Mutating an antibody Fv against a bacterial DUF7660 protein

The starting design is an antibody Fv modelled against helices and loops of a bacterial DUF7660 domain-containing protein. All structures and effects on binding are computed, not measured.

Target: MGDRLFEVLEAVQDEASFVGFAELLAADRRSADSLAITLDGFQGEWANQSIADFLEAASAWATSSSFGELPGPKPSNPWQAFALFLWAGRIYE

Starting design: VH: EVQLVQSGAEVKKPGESLKISCKGSGYRFESYQIGWVRQMPGKGLEWMGMIFVPFSDTRYSPSFQGQVTISADKSITTAYLQWSSLKASDTAMYYCARFSFRLKNGKPPPWGQGTLVTVSS VL: DIVMTQTPLSSPVTLGQPASISCRSSQSVLDPLLGTQLSWLQQRPGQPPRLLIYKVSNRLSGVPDRFSGSGAGTDFTLKISRVEAEDVGVYYCMQTYRGTITFGGGTKVEIK

Structure prediction before any mutation:
Amino acid sequence: MGDRLFEVLEAVQDEASFVGFAELLAADRRSADSLAITLDGFQGEWANQSIADFLEAASAWATSSSFGELPGPKPSNPWQAFALFLWAGRIYE
Amino acid sequence: EVQLVQSGAEVKKPGESLKISCKGSGYRFESYQIGWVRQMPGKGLEWMGMIFVPFSDTRYSPSFQGQVTISADKSITTAYLQWSSLKASDTAMYYCARFSFRLKNGKPPPWGQGTLVTVSS
Amino acid sequence: DIVMTQTPLSSPVTLGQPASISCRSSQSVLDPLLGTQLSWLQQRPGQPPRLLIYKVSNRLSGVPDRFSGSGAGTDFTLKISRVEAEDVGVYYCMQTYRGTITFGGGTKVEIK
Repeated sequence: MGDRLFEVLEAVQDEASFVGFAELLAADRRSADSLAITLDGFQGEWANQSIADFLEAASAWATSSSFGELPGPKPSNPWQAFALFLWAGRIYE
Repeated sequence: EVQLVQSGAEVKKPGESLKISCKGSGYRFESYQIGWVRQMPGKGLEWMGMIFVPFSDTRYSPSFQGQVTISADKSITTAYLQWSSLKASDTAMYYCARFSFRLKNGKPPPWGQGTLVTVSS
Repeated sequence: DIVMTQTPLSSPVTLGQPASISCRSSQSVLDPLLGTQLSWLQQRPGQPPRLLIYKVSNRLSGVPDRFSGSGAGTDFTLKISRVEAEDVGVYYCMQTYRGTITFGGGTKVEIK
């Protein structure tokens, strides 16, 4: 499941593929609702459970990594950059 | 329990290569950042760099850029610090640590026990 | 690079007396979202460092309340209200602003 969702993220290039990724991410968040929160604060694959924590995590990743520019190559299009932002909201801690 | 366990002490000669390891357990290794810290004998702490394991994304302190390689292998939950050619000035204690920029649960992030690297002719 | 300057280098203290450690950053470490990115580490003799305090004043679980952090702008202080034998070690301030990390030079606390 995590591999499939990351593969969809990697294929994001336009509005349609971005929205498709976002819909899958929402479904992934909902399926995690029934799982216990681990000692390190994860619920399934999600480091962040609230809307506030999700947005904070995504924003913190974006500023600390300059939207993935450092140290590697940045995303070539803004739709993929937005998808990475959402992914960071899921996992960044 | 959450642990970072480092490989054992190393005694090397200048010019030799070295790869030391930091194995994580008791948490989702693939979801966190692992950083490396150098402590030269009798000196303070120096941040060397880190890897954001989810994206395999590395960031180095300017002082260490090009001097070492940081990597990770998710399949064995292990991070690495690697030199291609050691110098006597690389003699130090090396720590790995799980860094978090957003502490939510109030629990201290783990540090490894340290790996002493001695480089002498 | 953000430079972190600690004083004093050494703080010999009588048991039960207070200790105060100062740290200055070369620039602001205030993140509008995450707060002031200033932490304090303790390294006991022969041990790895451990995090004591994050975001200036927030103690980690298991850290005694005799440890307190304060500060504003670029000036920060760690206080130990009553030094105990187990508090011997080296204390470091650490900044984590915007994905960069630097440490202060360290302050050795020892019993005289």

Binder residues carry H: or L: for the heavy or light chain, target residues have no prefix, and numbering is sequential along each chain.

The heavy chain makes most of the interface. In CDR-H2, H:Phe55 sits against a hydrophobic patch formed by Phe6, Trp61, Leu84 and Trp87. In CDR-H3, H:Arg102 lies across Ala57 and Ala60 and pairs with Asp53 and Glu56. CDR-H1 covers Phe42, while the light chain meets the helix around Glu56 and Thr63. Each design is built from, and compared with, the best so far, called the template.

Design 1. H:Phe55Arg/H:Thr58Leu/H:Arg102Asn/L:Arg98Tyr replaces the ring on the hydrophobic patch, a threonine grazing Pro71, the arginine paired with Asp53 and Glu56, and an arginine against Thr63. The set is expected to reduce affinity. No reliable pose emerges, so contacts cannot apportion the loss.

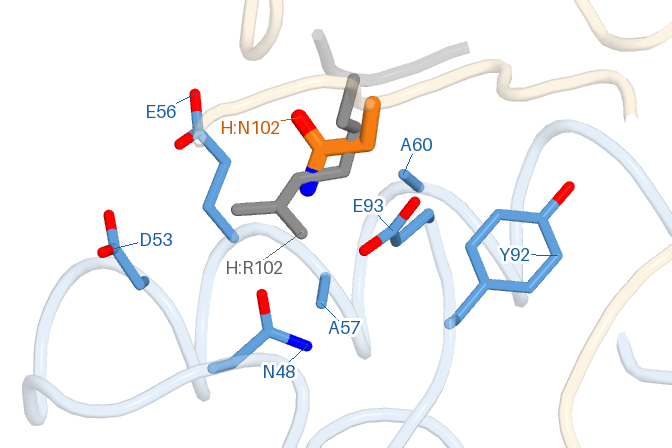
H:Arg102Asn near Asn48, Asp53 and Glu56, with the old side chain gray, the new one orange and target residues blue. Each close-up shows one of several predicted models, with close polar atoms joined by dashes; some don't hold up in repeat predictions, and the text doesn't count them.

Design 2. H:Gln33His changes a CDR-H1 residue that only brushes Tyr92. The modelled interface improves greatly, and this becomes the template. Histidine rests against Tyr92 and hydrogen-bonds to it, while H:Phe52 gains contact with Ile91 and H:Asp57 bonds to Ser65. A compact polar ring probably suits tyrosine by offering both a flat surface and a bonding partner.

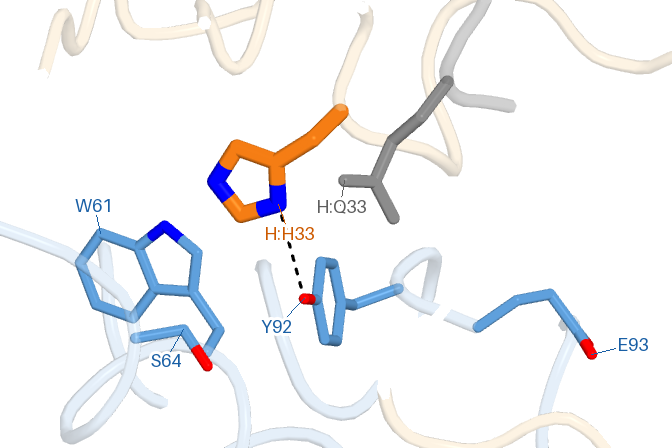
H:Gln33His with Trp61, Ser64, Tyr92 and Glu93.

Design 3. L:Leu33Tyr alters a CDR-L1 leucine lying against Glu56. Predicted affinity falls. Tyrosine hardly reaches Glu56, suggesting that its rigid ring fits this helix surface less well than leucine.

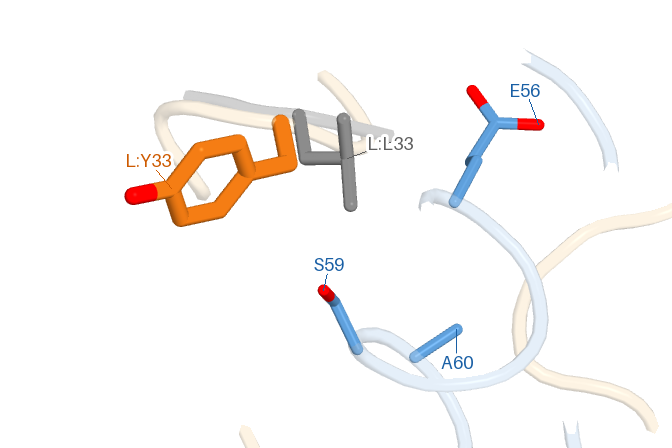
L:Leu33Tyr beside Glu56, Ser59 and Ala60.

Design 4. H:Ser31Arg replaces a CDR-H1 serine that touches Phe42 and bonds to the backbone of Ile91 and Glu93. Expected affinity is essentially unchanged, and the template stays. Arginine forms a salt bridge with Glu45 but approaches the like-charged Arg90. The serine's hydrogen bonds and the one from H:His33 to Tyr92 disappear, so gains and losses may cancel.

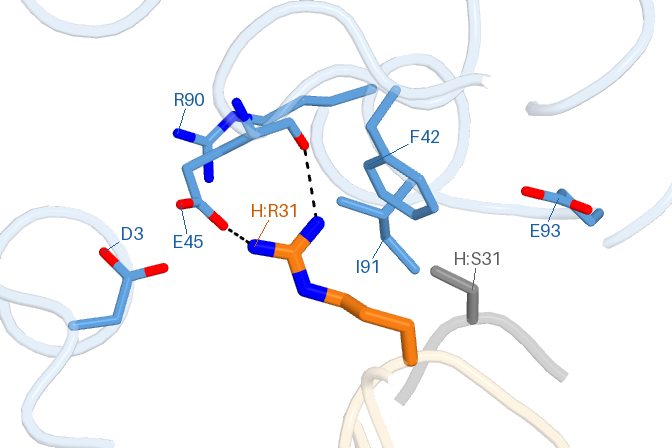
H:Ser31Arg among Phe42, Glu45, Arg90 and Ile91.

Design 5. H:Arg102Ile changes the residue that pairs with Glu56 and hydrogen-bonds to Asn48 and the backbone of Asp53 and Tyr92. The modelled interface deteriorates sharply. Isoleucine still covers Ala57 and Ala60 and adds a backbone bond to Glu93, but the arginine's polar links vanish, as do hydrogen bonds from H:Ser31 and H:His33. Nonpolar contact alone appears insufficient at this acidic site.

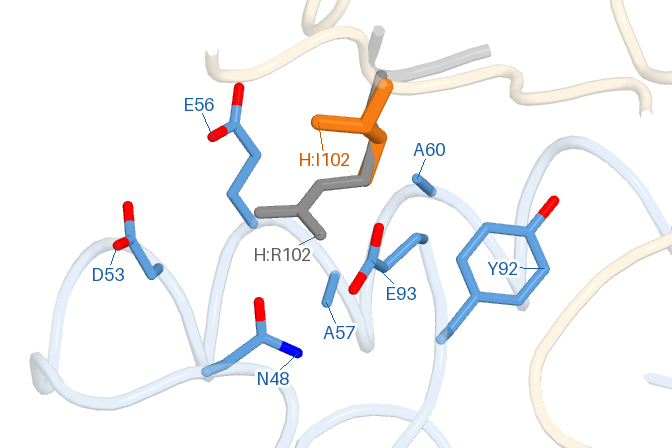
H:Arg102Ile with Asn48, Glu56, Ala57 and Ala60.

Design 6. H:Phe101Leu exchanges a CDR-H3 ring resting on Ser64. This is expected to reduce affinity. Leucine makes a backbone hydrogen bond with Glu93 but gives up the Ser64 contact, and L:Leu34 loses Ala60. In this template, the lost packing may outweigh the new bond.

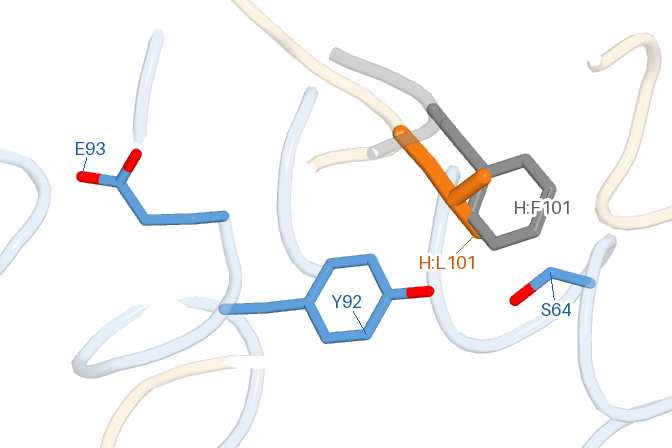
H:Phe101Leu near Ser64, Tyr92 and Glu93.

Design 7. H:Pro54Ala changes a CDR-H2 proline in faint contact with Phe6 and Ile91. The mutation is expected to enhance affinity and is carried forward. Alanine touches the same residues just as lightly, so contacts do not explain the gain. Releasing proline's backbone constraint might help the loop settle.

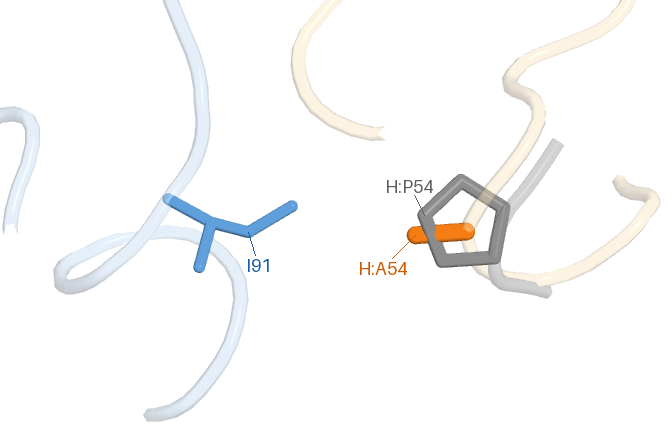
H:Pro54Ala next to Ile91.

Design 8. H:Phe55Ile/H:Ser56Gly/H:Phe101Ile/H:Lys107Glu replaces the rings on the hydrophobic patch and Ser64, a serine without lasting contact, and a CDR-H3 lysine skimming Leu39. The modelled interface deteriorates. H:Ile55 loses Phe6, H:Ile101 only grazes Ser64 and Tyr92, and the other new residues make no stable contact. Thinner packing is a plausible cause, though no mutation is isolated.

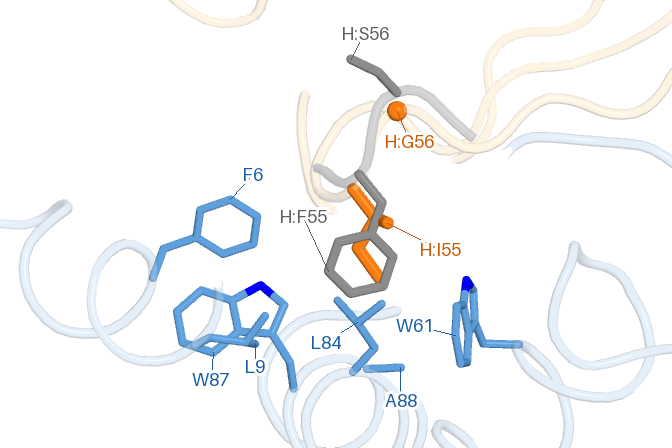
H:Phe55Ile/H:Ser56Gly with Phe6, Trp61, Leu84 and Trp87.

Design 9. H:Arg59Tyr/H:Phe101Arg/H:Lys104Gln/L:Leu34His alters, respectively, a hydrogen bond to the Ser64 backbone, contact with Ser64, a salt bridge to Asp53, and packing against Glu56 and Ala60. Predicted affinity drops steeply. H:Tyr59 bonds to Tyr92, and H:Arg101 and L:His34 both engage Glu56, but H:Gln104 loses Asp53 and H:Ser31 loses its backbone links. The new polar contacts apparently fail to repay the disruption, which cannot be traced to one mutation.

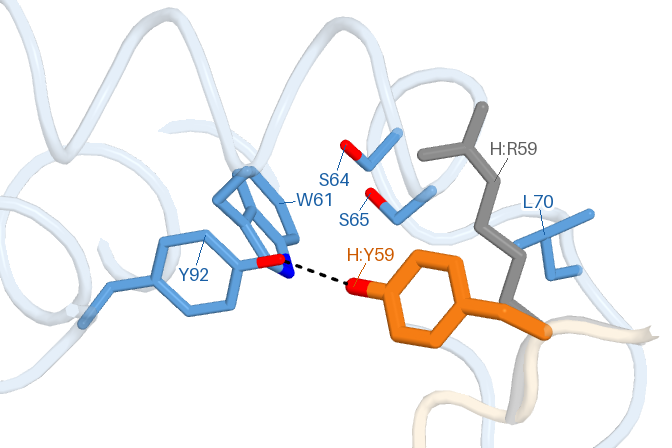
H:Arg59Tyr near Ser64, Leu70 and Tyr92, with the old binder laid onto the new pose.

Design 10. H:Arg102Asn shortens the side chain that reaches Asn48, Glu56 and the Tyr92 backbone. A reduction in affinity is expected. Asparagine stays against Ala57, Ala60, Tyr92 and Glu93 without the arginine's polar bonds, although H:Lys104 picks up Glu56. As with isoleucine, the missing reach and charge probably matter.

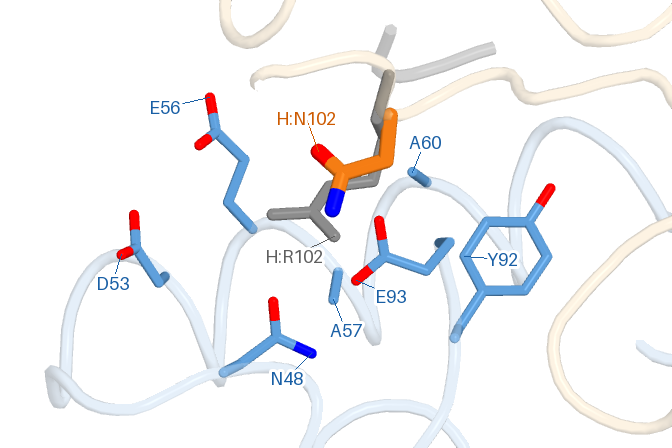
H:Arg102Asn among Asn48, Glu56, Tyr92 and Glu93.

Design 11. H:Lys107Arg swaps a residue in glancing contact with Leu39. The modelled interface holds steady, and the template keeps lysine. Arginine is equally marginal, consistent with a conservative change at the rim.

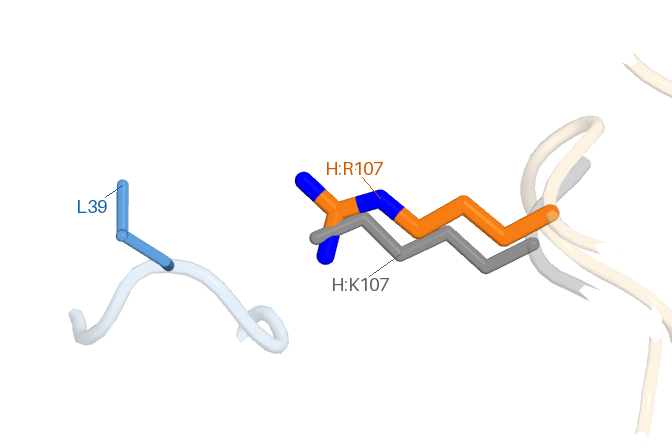
H:Lys107Arg beside Leu39.

Design 12. H:Val53Pro/H:Phe99Ile/H:Ser100Glu/H:Lys107Arg changes a valine and a phenylalanine lacking stable target contacts, a serine bonded to the Glu93 backbone, and the lysine near Leu39. The modelled interface improves, and all four mutations enter the template. Of the new residues, only H:Arg107 brushes the target, at Leu39 and Asp40, while H:Met50 now meets Ser64. Since H:Lys107Arg alone is neutral, the others probably contribute, perhaps through loop shape.

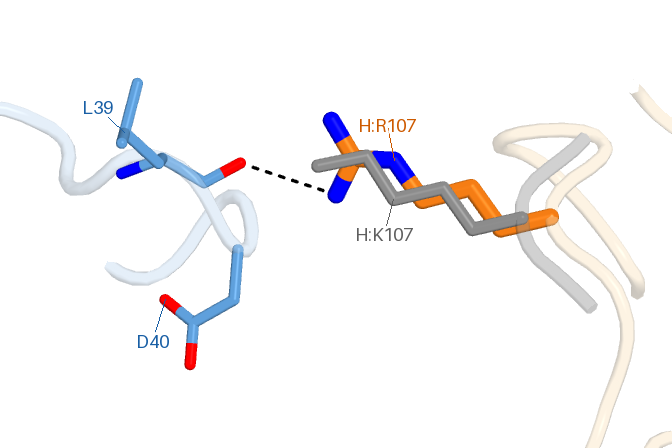
H:Lys107Arg with Leu39 and Asp40.

Design 13. H:Phe55Ile/H:Phe101Ile/H:Asn105Thr/H:Arg107Glu replaces the rings on the hydrophobic patch and Ser64, an asparagine without a steady partner, and the arginine near Asp40. This is expected to reduce affinity greatly. H:Ile55 loses Trp87, H:Ile101 makes only faint contact, and H:Arg28 loses its salt bridge to Glu45. H:Glu107 disengages, possibly disfavored by the acidic Asp40, but the individual costs are unresolved.

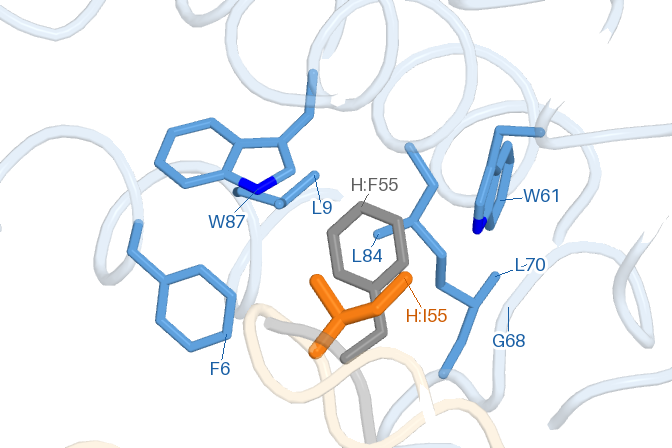
H:Phe55Ile near Phe6, Trp61, Leu84 and Trp87.

Design 14. H:Phe55Ile alone changes the ring against Phe6, Trp61, Leu84 and Trp87. The modelled interface deteriorates. Isoleucine reaches the same residues, but H:Arg28 loses its salt bridge to Asp40 and H:Arg102 loses packing against Tyr92 and Glu93. A broad ring probably fills this aromatic patch better, which may explain part of the losses in designs 8 and 13.

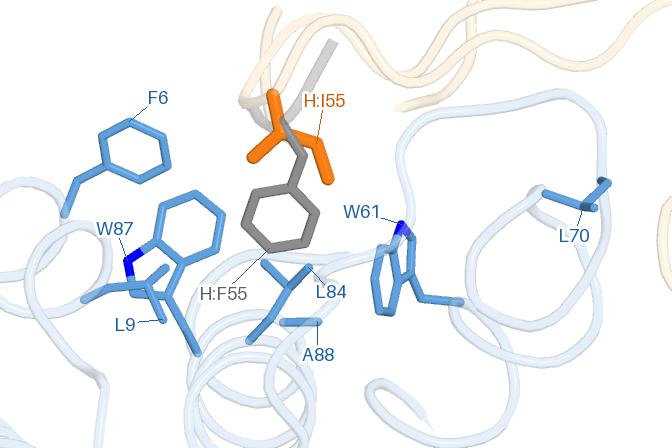
H:Phe55Ile among Phe6, Leu9, Trp61, Leu84 and Trp87.

Design 15. H:Phe101Leu replaces the ring on Ser64, now in the current template. Predicted affinity is about level, and phenylalanine stays. Leucine skims Ser64 and Tyr92, H:Ser31 gains Phe42, and H:Arg28 and H:Asp57 lose links to Asp40 and Ser65. The contrast with design 6 suggests that the cost depends on the surrounding residues.

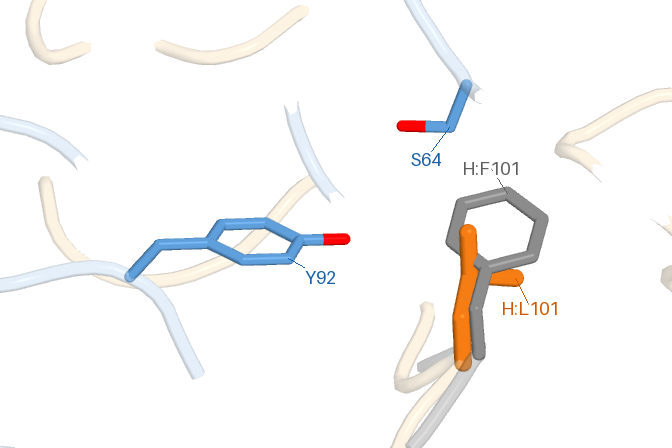
H:Phe101Leu beside Ser64 and Tyr92.

Design 16. L:Gly99Tyr adds a side chain where CDR-L3 passes lightly over Ser64. The modelled interface deteriorates severely. Tyrosine lies against Ala60 and Ser64, while H:Arg28 loses its salt bridge to Asp40. The bulk may shift the Fv or strain a loop that needs glycine, though the contacts do not account for so large a loss.

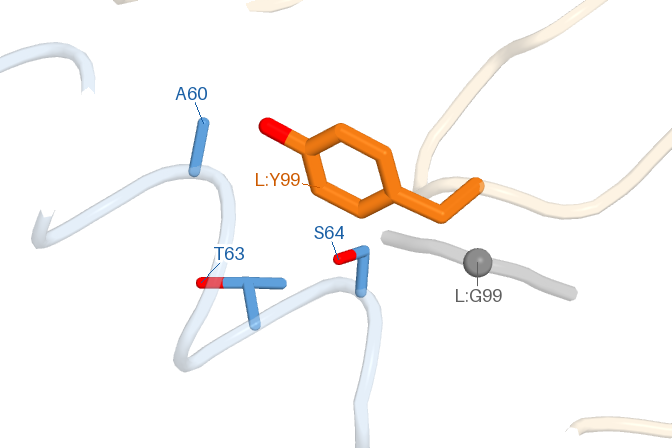
L:Gly99Tyr with Ala60, Thr63 and Ser64.

The best overall is design 12, carrying H:Gln33His/H:Val53Pro/H:Pro54Ala/H:Phe99Ile/H:Ser100Glu/H:Lys107Arg. Its interface is confidently modelled, and its predicted affinity is far above that of the start.

Final design: VH: EVQLVQSGAEVKKPGESLKISCKGSGYRFESYHIGWVRQMPGKGLEWMGMIFPAFSDTRYSPSFQGQVTISADKSITTAYLQWSSLKASDTAMYYCARIEFRLKNGRPPPWGQGTLVTVSS VL: DIVMTQTPLSSPVTLGQPASISCRSSQSVLDPLLGTQLSWLQQRPGQPPRLLIYKVSNRLSGVPDRFSGSGAGTDFTLKISRVEAEDVGVYYCMQTYRGTITFGGGTKVEIK

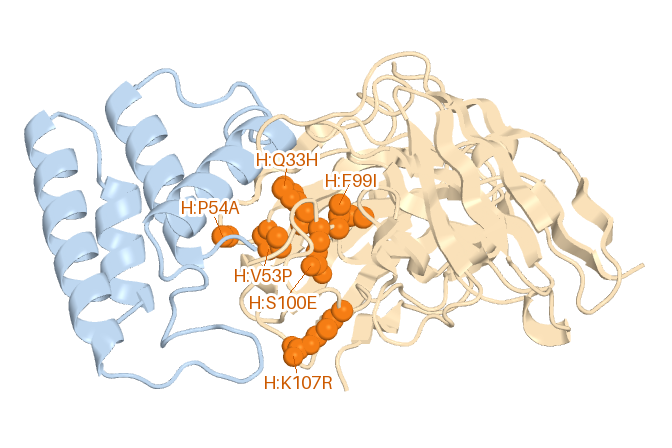
The final complex, with the target pale blue, the binder pale orange and side chains that differ from the start as orange spheres.

For this target, the predictions favor an aromatic H:Phe55 on the hydrophobic patch, a long, positive H:Arg102 reaching Glu56 and Asn48, and the polar ring of H:His33 against Tyr92. Around these, H:Arg28 pairs with Asp40 and Glu45, a small H:Ser31 bonds to the target's C-terminal backbone, and L:Leu33 and L:Leu34 cover the helix at Glu56. Alanine is preferred to proline at H:54, and H:107 accepts lysine or arginine. The predictions argue against shortening and neutralizing H:Arg102, trading H:Phe55 for isoleucine, or placing tyrosine at L:33 or L:99. They also discourage new contacts that come at the expense of the existing hydrogen bonds and salt bridges.